The target is a microsporidian tRNA (guanine-N(7)-)-methyltransferase: MVSKKSYRTKAHAGSFKKEGMERPLSPRHVDWSKYFRNTKKPDYLDLGCGYGKFLLRTADKCKKNILGIEIRNKVYEYTKRRIEKSGMENVGVMNTNGLLFLPNIFEKKSLEKIFILFPDPHFKKTKQKGRIVGKRTMGVFEYLLKDGGRLYISTDVKSLYDDMCGVIEESGFFEEKEKAKTAVTKELLENQEKKALFEATYLGTDKSTRAGVKNGMVYASVYVVKKK

The starting design is a 79-residue minibinder: MTEEEIIDYVRELLDSITDEMTRKEKYFTASRAAVALGFLFPNDPEMQKLAKAYLEGDITKKVKQADIDFLRKMLKKAE

The predicted pose of the binder on its target:
């Protein structure tokens, strides 16, 4: 008898056995009424949404549907409860492995924006395939984003930022639209919609608040899908 | 989802594959079929290996005809 938590070495008995997380078979089979009170499809994705601070703030400031994805069950449960208490119609969270299942959740060219905010820098220690910003995921993000769709990244770890930017740029699918280092750019100040979203990504996470208190730097970029 | 619904879905996917599809379209079509068939055959090592390969693989690679043929074989076995 092998417990999943007590015996980490329990072999993957099959990559498709249920383990308590969502494993969508296709985008067609996702019931969006389960995730959004307004029952509409998501426009934005917060990949690795954590405890949901950015997710809820963004939903509160815009009329777009935003879906958070969080693999850690207890973190997901906290965020789900937070969403339920909010009463907001345009925010949802899914407990799944986004590195594997994004193409089974979203139709091609269905997302306007993908956010990867303060990802865990230790993802690199496990496997190349486990990287949230990696060669494989760039192809997935490009496939799922609309023409002109945007990829947002942020972190307070300089080396991680440089690595992510390198991967994104080497992919050939994206061009950098905007870069910030602790300051709001002039372009953001002149565009109220961009200002609100960039401030949410840059200033509104639990980590960005902590970094500001410690006089640390936050590194953020916005990439746009190249026209084909 | 019932097994019958999964089988119908896989049949639809595999029937949609044409030479006119782009590499990405073929890849994700094959991947969705392989993942769904993996649910139907959890103890088939060859099916599981193929499903994992597509779920984790390089989306820019050409889908092999042999993989499509195998997926059709497994669909027939489920029917």
């Amino acid at each position: 008898m092998v417990s999943k938590k007590s015996y980490r070495t329990k072999a993957h008995a099959g990559s498709f056995k249920k383990e308590g997380m969502e494993r969508p078979l296709s985008p067609r089979h996702v019931d969006w009424s389960k995730y959004f009170r307004n029952t509409k499809k998501p426009d934005y994705l917060d990949l690795g949404c954590g405890y949901g601070k950015f997710l809820l703030r963004t939903a509160d400031k815009c009329k777009k549907n935003i879906l958070g994805i969080e693999i850690r069950n207890k973190v997901y449960e906290y965020t789900k409860r937070r969403i339920e208490k909010s009463g907001m119609e345009n925010v949802g969270v899914m407990n799944t492995n986004g590195l594997l299942f994004l193409p089974n959740i979203f139709e091609k060219k269905s997302l306007e924006k993908i956010f990867i905010l303060f990802p865990d820098p230790h993802f690199k220690k496990t496997k190349q395939k486990g990287r949230i910003v990696g060669k494989r995921t760039m192809g997935v993000f490009e496939y799922l984003l609309k023409d002109g769709g945007r990829l947002y990244i942020s972190t307070d770890v300089k080396s991680l930022y440089d690595d992510m930017c390198g991967v994104i740029e080497e992919s050939g699918f994206f061009e950098e639209k905007e870069k910030a280092k602790t300051a709001v750019t002039k372009e953001l100040l002149e565009n109220q919609e961009k200002k609100a979203l960039f401030e949410a990504t840059y200033l509104g996470t639990d980590k960005s608040t902590r970094a500001g208190v410690k006089n640390g730097m936050v590194y953020a970029s916005v990439y746009v899908v190249k026209k084909k | 989802m019932t097994e019958e619904e999964i089988i119908d879905y896989v049949r639809e996917l595999l029937d949609s594959i044409t030479d006119e599809m782009t590499r990405k379209e073929k890849y994700f079509t094959a991947s969705r079929a392989a993942v769904a068939l993996g649910f139907l055959f959890p103890n088939d090592p060859e099916m599981q290996k193929l499903a994992k390969a597509y779920l984790e693989g390089d989306i820019t690679k050409k889908v092999k005809q042999a993989d499509i043929d195998f997926l059709r074989k497994m669909l027939k076995k489920a029917e």

The target site combines helical residues, including Pro103, Arg136, Val140 and Tyr143, with loop residues such as Leu25, Lys108 and Phe173. None of these binders has been made or tested; both structures and outcomes are computed. The starting design cannot be placed reliably on the target, so its residues have no assignable contacts.

Does A51G, in the binder's third helix, leave affinity intact?

Result: Yes, predicted affinity is about the same. Gly51 makes no consistent contact with the target, and the starting design remains the best design so far.

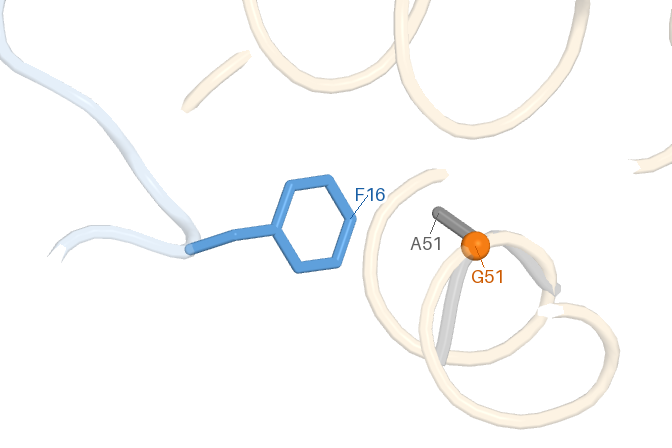
A51G near target Phe16, with the previous binder overlaid on the new pose, the old side chain gray, the new residue orange and the target blue. Throughout, dashed lines are the polar contacts of just the one model drawn; some don't hold up in repeat predictions, and the text doesn't count them.

How does K24E, a charge reversal in the second helix, alter the interaction?

Result: The modelled interaction is about as strong, so Lys24 stays. Glu24 rests against target Tyr143 but lies near target Glu142, where repulsion may offset any benefit.

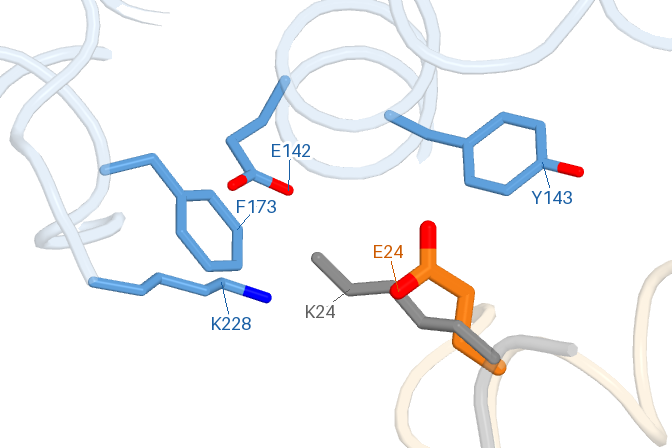
K24E with target Glu142, Tyr143, Phe173 and Lys228.

Would F39G, which strips an aromatic ring from the second helix, make a stronger or weaker candidate?

Result: Neither; it is predicted to be equivalent and is set aside. Its placement is still uncertain.

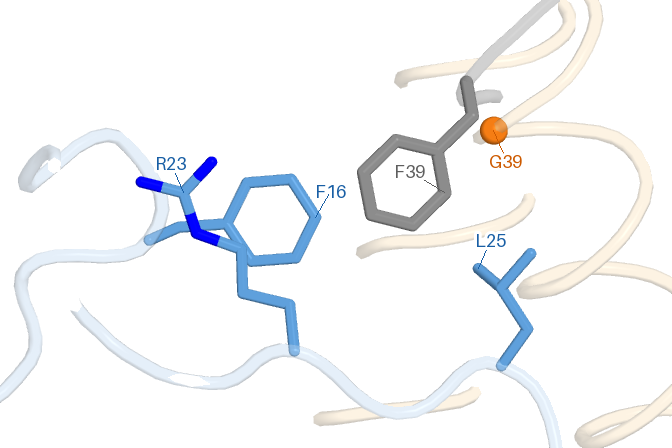
F39G with target Phe16, Arg23 and Leu25.

Does affinity survive A51W, which adds bulk to the third helix?

Result: Yes, computed affinity holds, and Ala51 stays. Like glycine, tryptophan finds no lasting target contact here, which may explain why size matters so little.

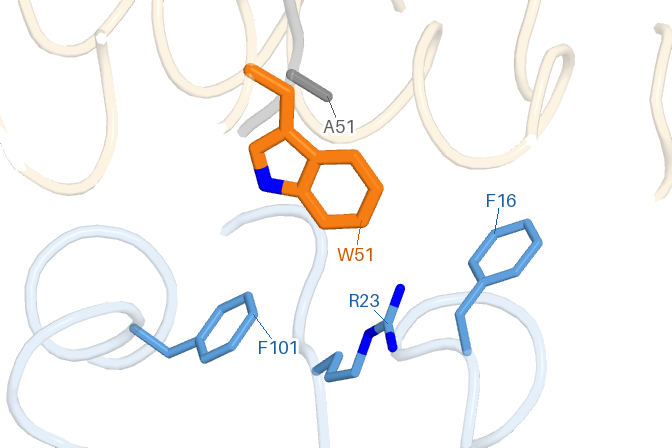
A51W with target Phe16, Arg23 and Phe101.

What happens to the interaction when M1S at the N-terminus, E56D in the third helix and G57W in the following loop come together?

Result: Predicted binding is essentially unaltered, and none is kept. The mutant has no dependable pose to interpret.

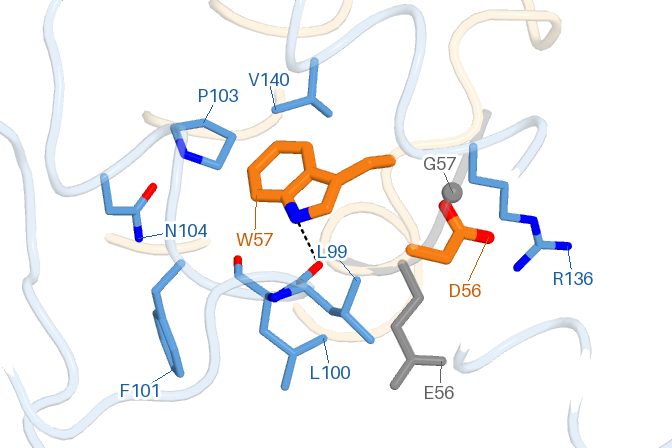
G57W and E56D with target Leu100, Phe101, Arg136 and their neighbours.

Is the binder stronger or weaker with Q48T, a shorter polar side chain in the third helix?

Result: Neither, the prediction suggests. The binding geometry remains unresolved, and Gln48 stays.

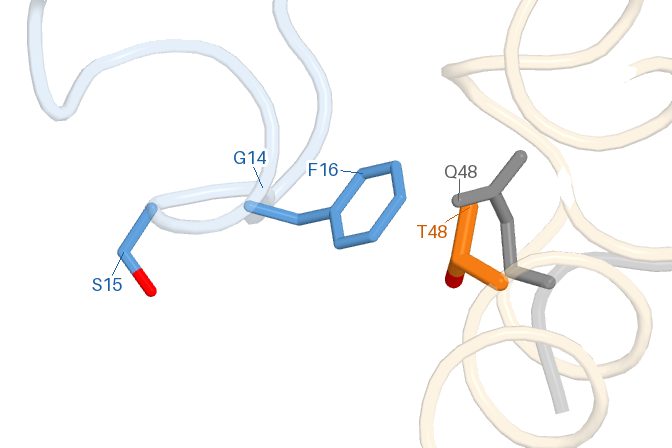
Q48T with target Gly14, Ser15 and Phe16.

Does E25L, trading an acid for a hydrophobic residue in the second helix, preserve affinity?

Result: Yes, expected affinity is similar, and the mutation is dropped. Binder Leu25 only grazes target Tyr143, probably too lightly to help.

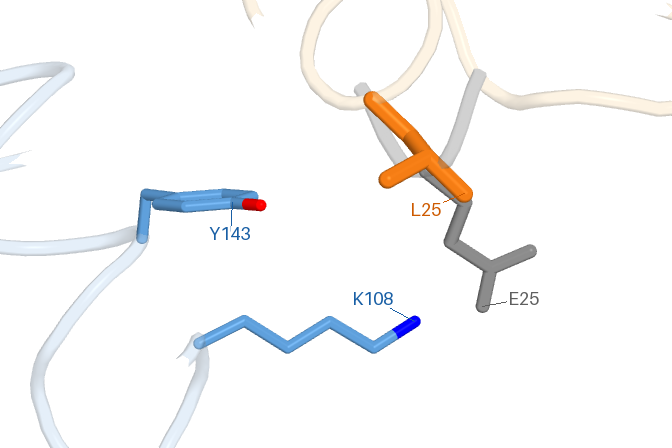
E25L with target Lys108 and Tyr143.

How does the interaction respond to Q48Y, which puts a ring on the third helix?

Result: It is predicted to stay much the same, so Gln48 remains. As with threonine, no clear pose emerges.

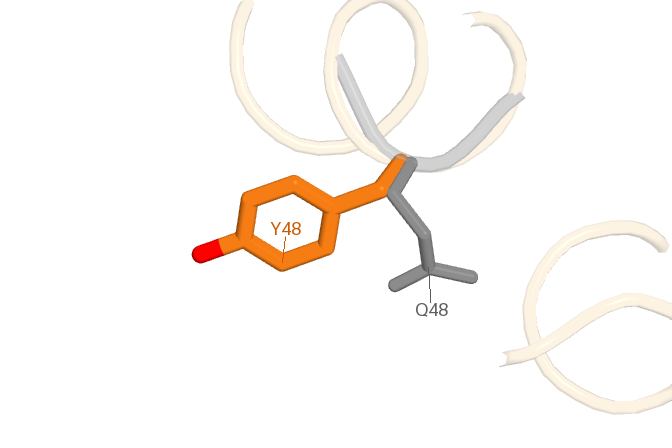
Q48Y, with the previous binder overlaid on the new pose and no target residue close enough to draw.

Would K52I, removing a positive charge from the third helix, strengthen or weaken binding?

Result: Neither; the mutant is modelled as equivalent and is not kept. Ile52 has no regular partner on the target, so it probably adds little.

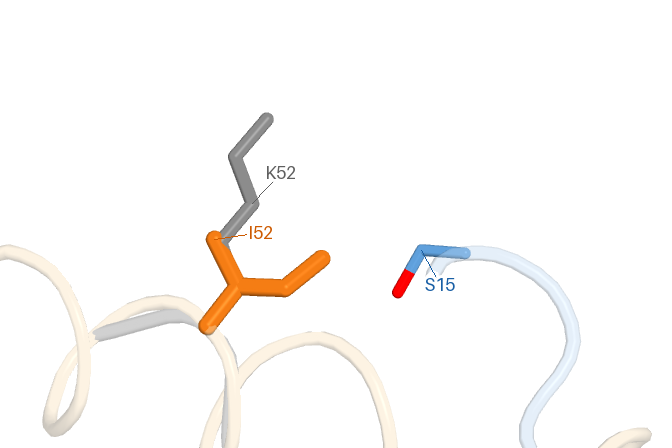
K52I near target Ser15, with the previous binder overlaid on the new pose.

Does I59L, in the loop after the third helix, leave affinity intact?

Result: Yes, predicted affinity is intact, and Ile59 stays. Leu59 lies against target Arg136, Gly139 and Val140, a surface that plausibly accepts either aliphatic isomer.

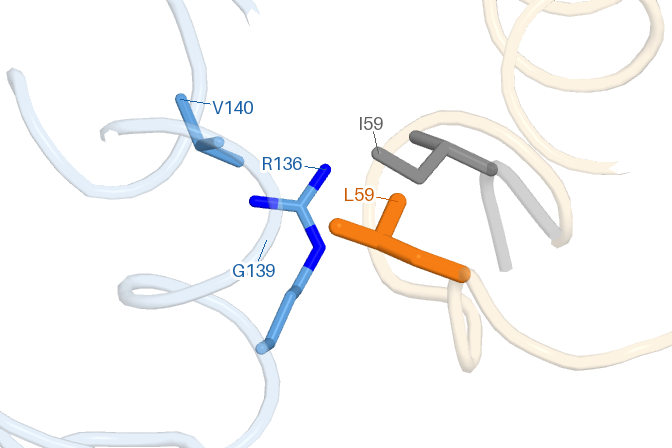
I59L with target Arg136, Gly139 and Val140.

How does F39M, swapping a second-helix ring for a flexible chain, affect the interaction?

Result: Its computed strength hardly moves, and Phe39 stays. Met39 meets target Ser15 and Phe16, yet fares no better than glycine, suggesting these contacts count for little.

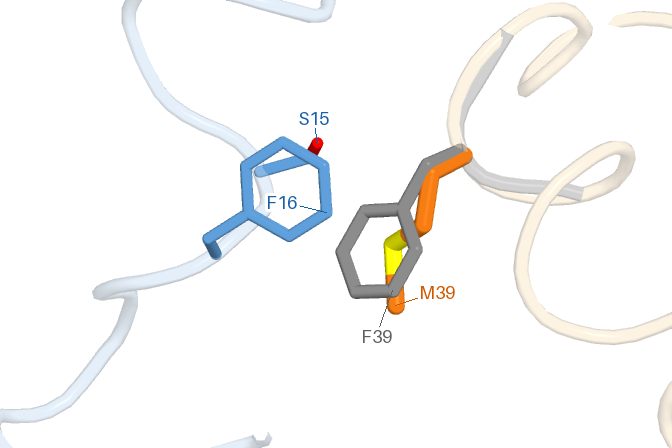
F39M with target Ser15 and Phe16, the previous binder overlaid on the new pose.

Would R32S, removing a long, positive side chain from the second helix, give a stronger or weaker candidate?

Result: Weaker, by prediction, so Arg32 is retained. Serine may lack the reach to engage the target, but neither design has a reliable pose to confirm that.

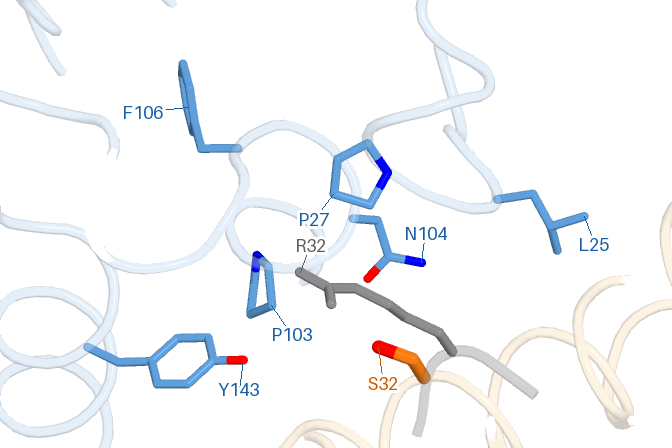
R32S with target Pro27, Pro103, Asn104 and their neighbours.

Does affinity withstand E56S, which takes a negative charge off the third helix?

Result: Yes, modelled affinity is about level, and Glu56 stays. The mutant's position on the target is too uncertain to say why.

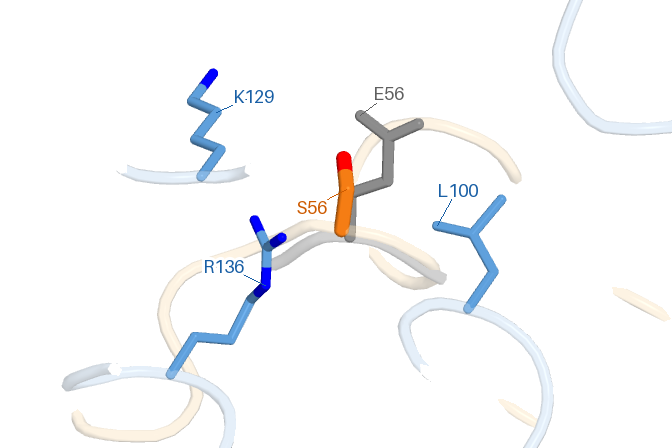
E56S with target Leu100, Lys129 and Arg136.

How do Y9S in the first helix, E25A in the second and G57E in the loop after the third jointly alter the interaction?

Result: The predicted interaction is diminished, and all three are discarded. With simultaneous mutations and no trustworthy pose, the loss cannot be traced to any one.

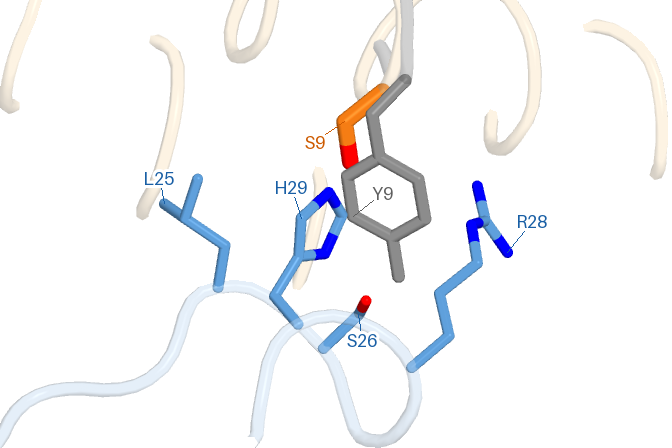
Y9S with target Leu25, Ser26, Arg28 and His29.

Would E25D, which shortens a second-helix acid by one carbon, make a stronger or weaker candidate?

Result: Far stronger, according to the prediction, and this mutant becomes the best design so far. The binder now takes a defined position, with Asp25 forming a salt bridge to target Lys108 and a hydrogen bond to target Tyr143. Glutamate carries the same charge, so the likely difference is geometry: the shorter chain may hold its carboxylate where it can meet both partners. The leucine tried earlier can form neither bond with its side chain.

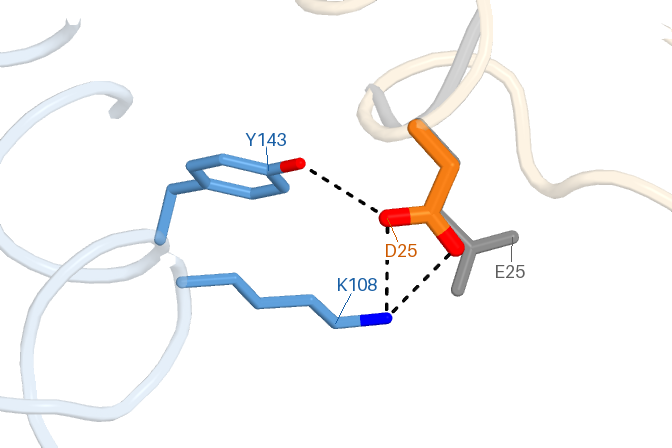
E25D with target Lys108 and Tyr143, the previous binder overlaid on the new pose.

Does F28V leave affinity intact, given that this second-helix ring sits against target Pro103, Val140 and Tyr143?

Result: No, predicted affinity actually rises sharply, and Val28 joins Asp25 in the best design so far. Valine still touches target Pro103 and Tyr143 but gives up Val140. Elsewhere, binder Lys24 gains contact with target Gly139, and binder Ile59 with target Tyr143. Binder Phe39 leaves target Ala13, and binder Leu55 loses a backbone hydrogen bond to target Arg136. The ring may have been too bulky for this spot, with the compact valine letting its neighbours settle around Tyr143.

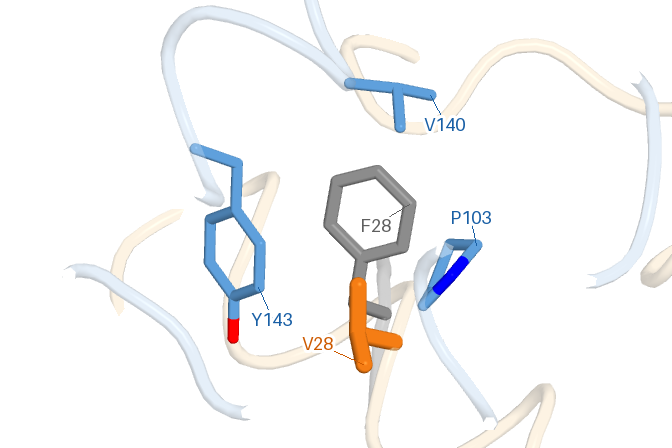
F28V with target Pro103, Val140 and Tyr143.

How does I59H alter the interaction, replacing a loop residue that covers target Gly139, Val140 and Tyr143?

Result: The computed interaction is greatly diminished, so Ile59 stays. His59 touches target Pro103 and Val140, and no longer Gly139 or Tyr143. Binder Val28 also loses target Pro103, binder Phe39 loses target Phe16, and the backbone hydrogen bond from binder Gly57 to target Arg136 disappears. A flat, polar ring probably suits this largely nonpolar patch less well than isoleucine or leucine, and it may crowd Val28 off Pro103.

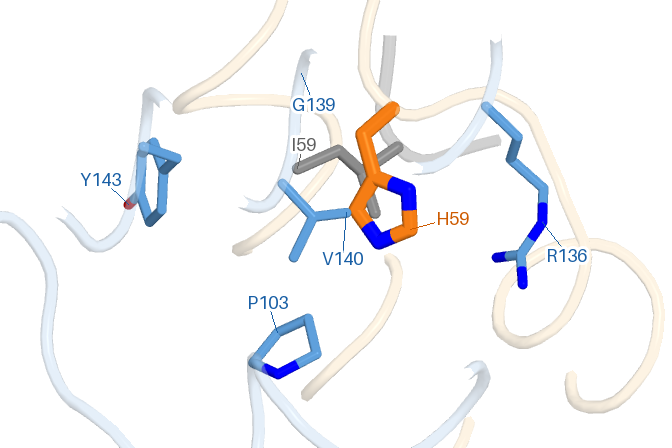
I59H with target Pro103, Arg136, Gly139, Val140 and Tyr143.

Would combining T2E near the N-terminus with V35Q and F39L in the second helix give a stronger or weaker candidate? Beforehand, Thr2 has no consistent target contact, Val35 just brushes target Leu25 and Asn104, and Phe39 leans on target Phe16 and Leu25.

Result: Stronger, the prediction indicates, and all three mutations are carried forward. Glu2 likewise lacks a regular partner, Gln35 brushes the same residues as valine did, and Leu39 keeps target Leu25 while letting go of Phe16. Binder Ile6 also parts from target Leu25, and binder Lys24 from target Phe173. These contacts do not explain the gain, and no single mutation can be credited.

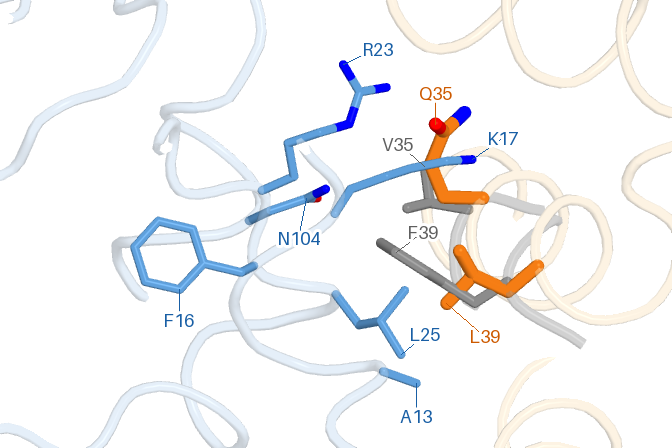
F39L and V35Q with target Phe16, Leu25, Asn104 and their neighbours.

The best design overall carries T2E, E25D, F28V, V35Q and F39L, has a confidently modelled interface and is predicted to bind far better than the start: MEEEEIIDYVRELLDSITDEMTRKDKYVTASRAAQALGLLFPNDPEMQKLAKAYLEGDITKKVKQADIDFLRKMLKKAE

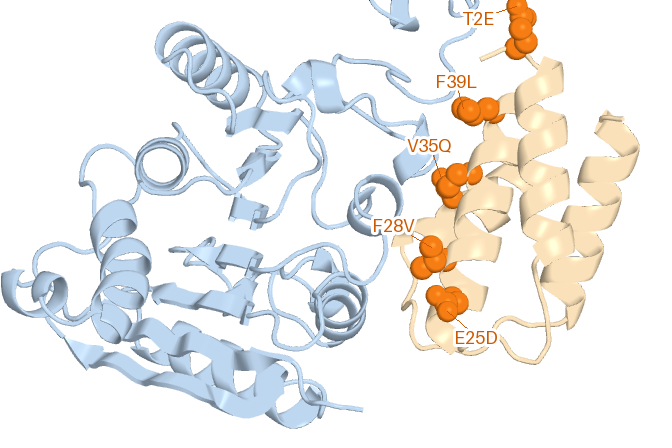
The whole final complex, with the target pale blue, the binder pale orange and the side chains that differ from the start as orange spheres.

So what does this target want from a binder? The predictions favor a close fit around target Tyr143. That means a short acid at binder position 25 to link target Lys108 and Tyr143, a compact hydrophobic residue at 28 against target Pro103 and Tyr143, and an aliphatic side chain at 59 over target Gly139, Val140 and Tyr143. They also prefer arginine to serine at 32; in the final model, Arg32 rests on target Pro27 and hydrogen bonds to the backbone of target Pro103.

Other modelled contacts surround this core, though their individual worth is less clear. Binder Lys24 and Glu12 form salt bridges with target Glu142 and Arg28, respectively, and binder Tyr9 hydrogen bonds to target Ser26. Binder Leu39 covers target Leu25, while binder Leu55 lies on target Leu100 and Phe101.

The predictions argue against histidine at binder position 59, a bulky phenylalanine at 28 and serine at 32, and neither glutamate nor leucine matches aspartate at 25. The single mutations at 48, 51, 52 and 56 make little predicted difference, although they are tried only in a binder that has no settled pose.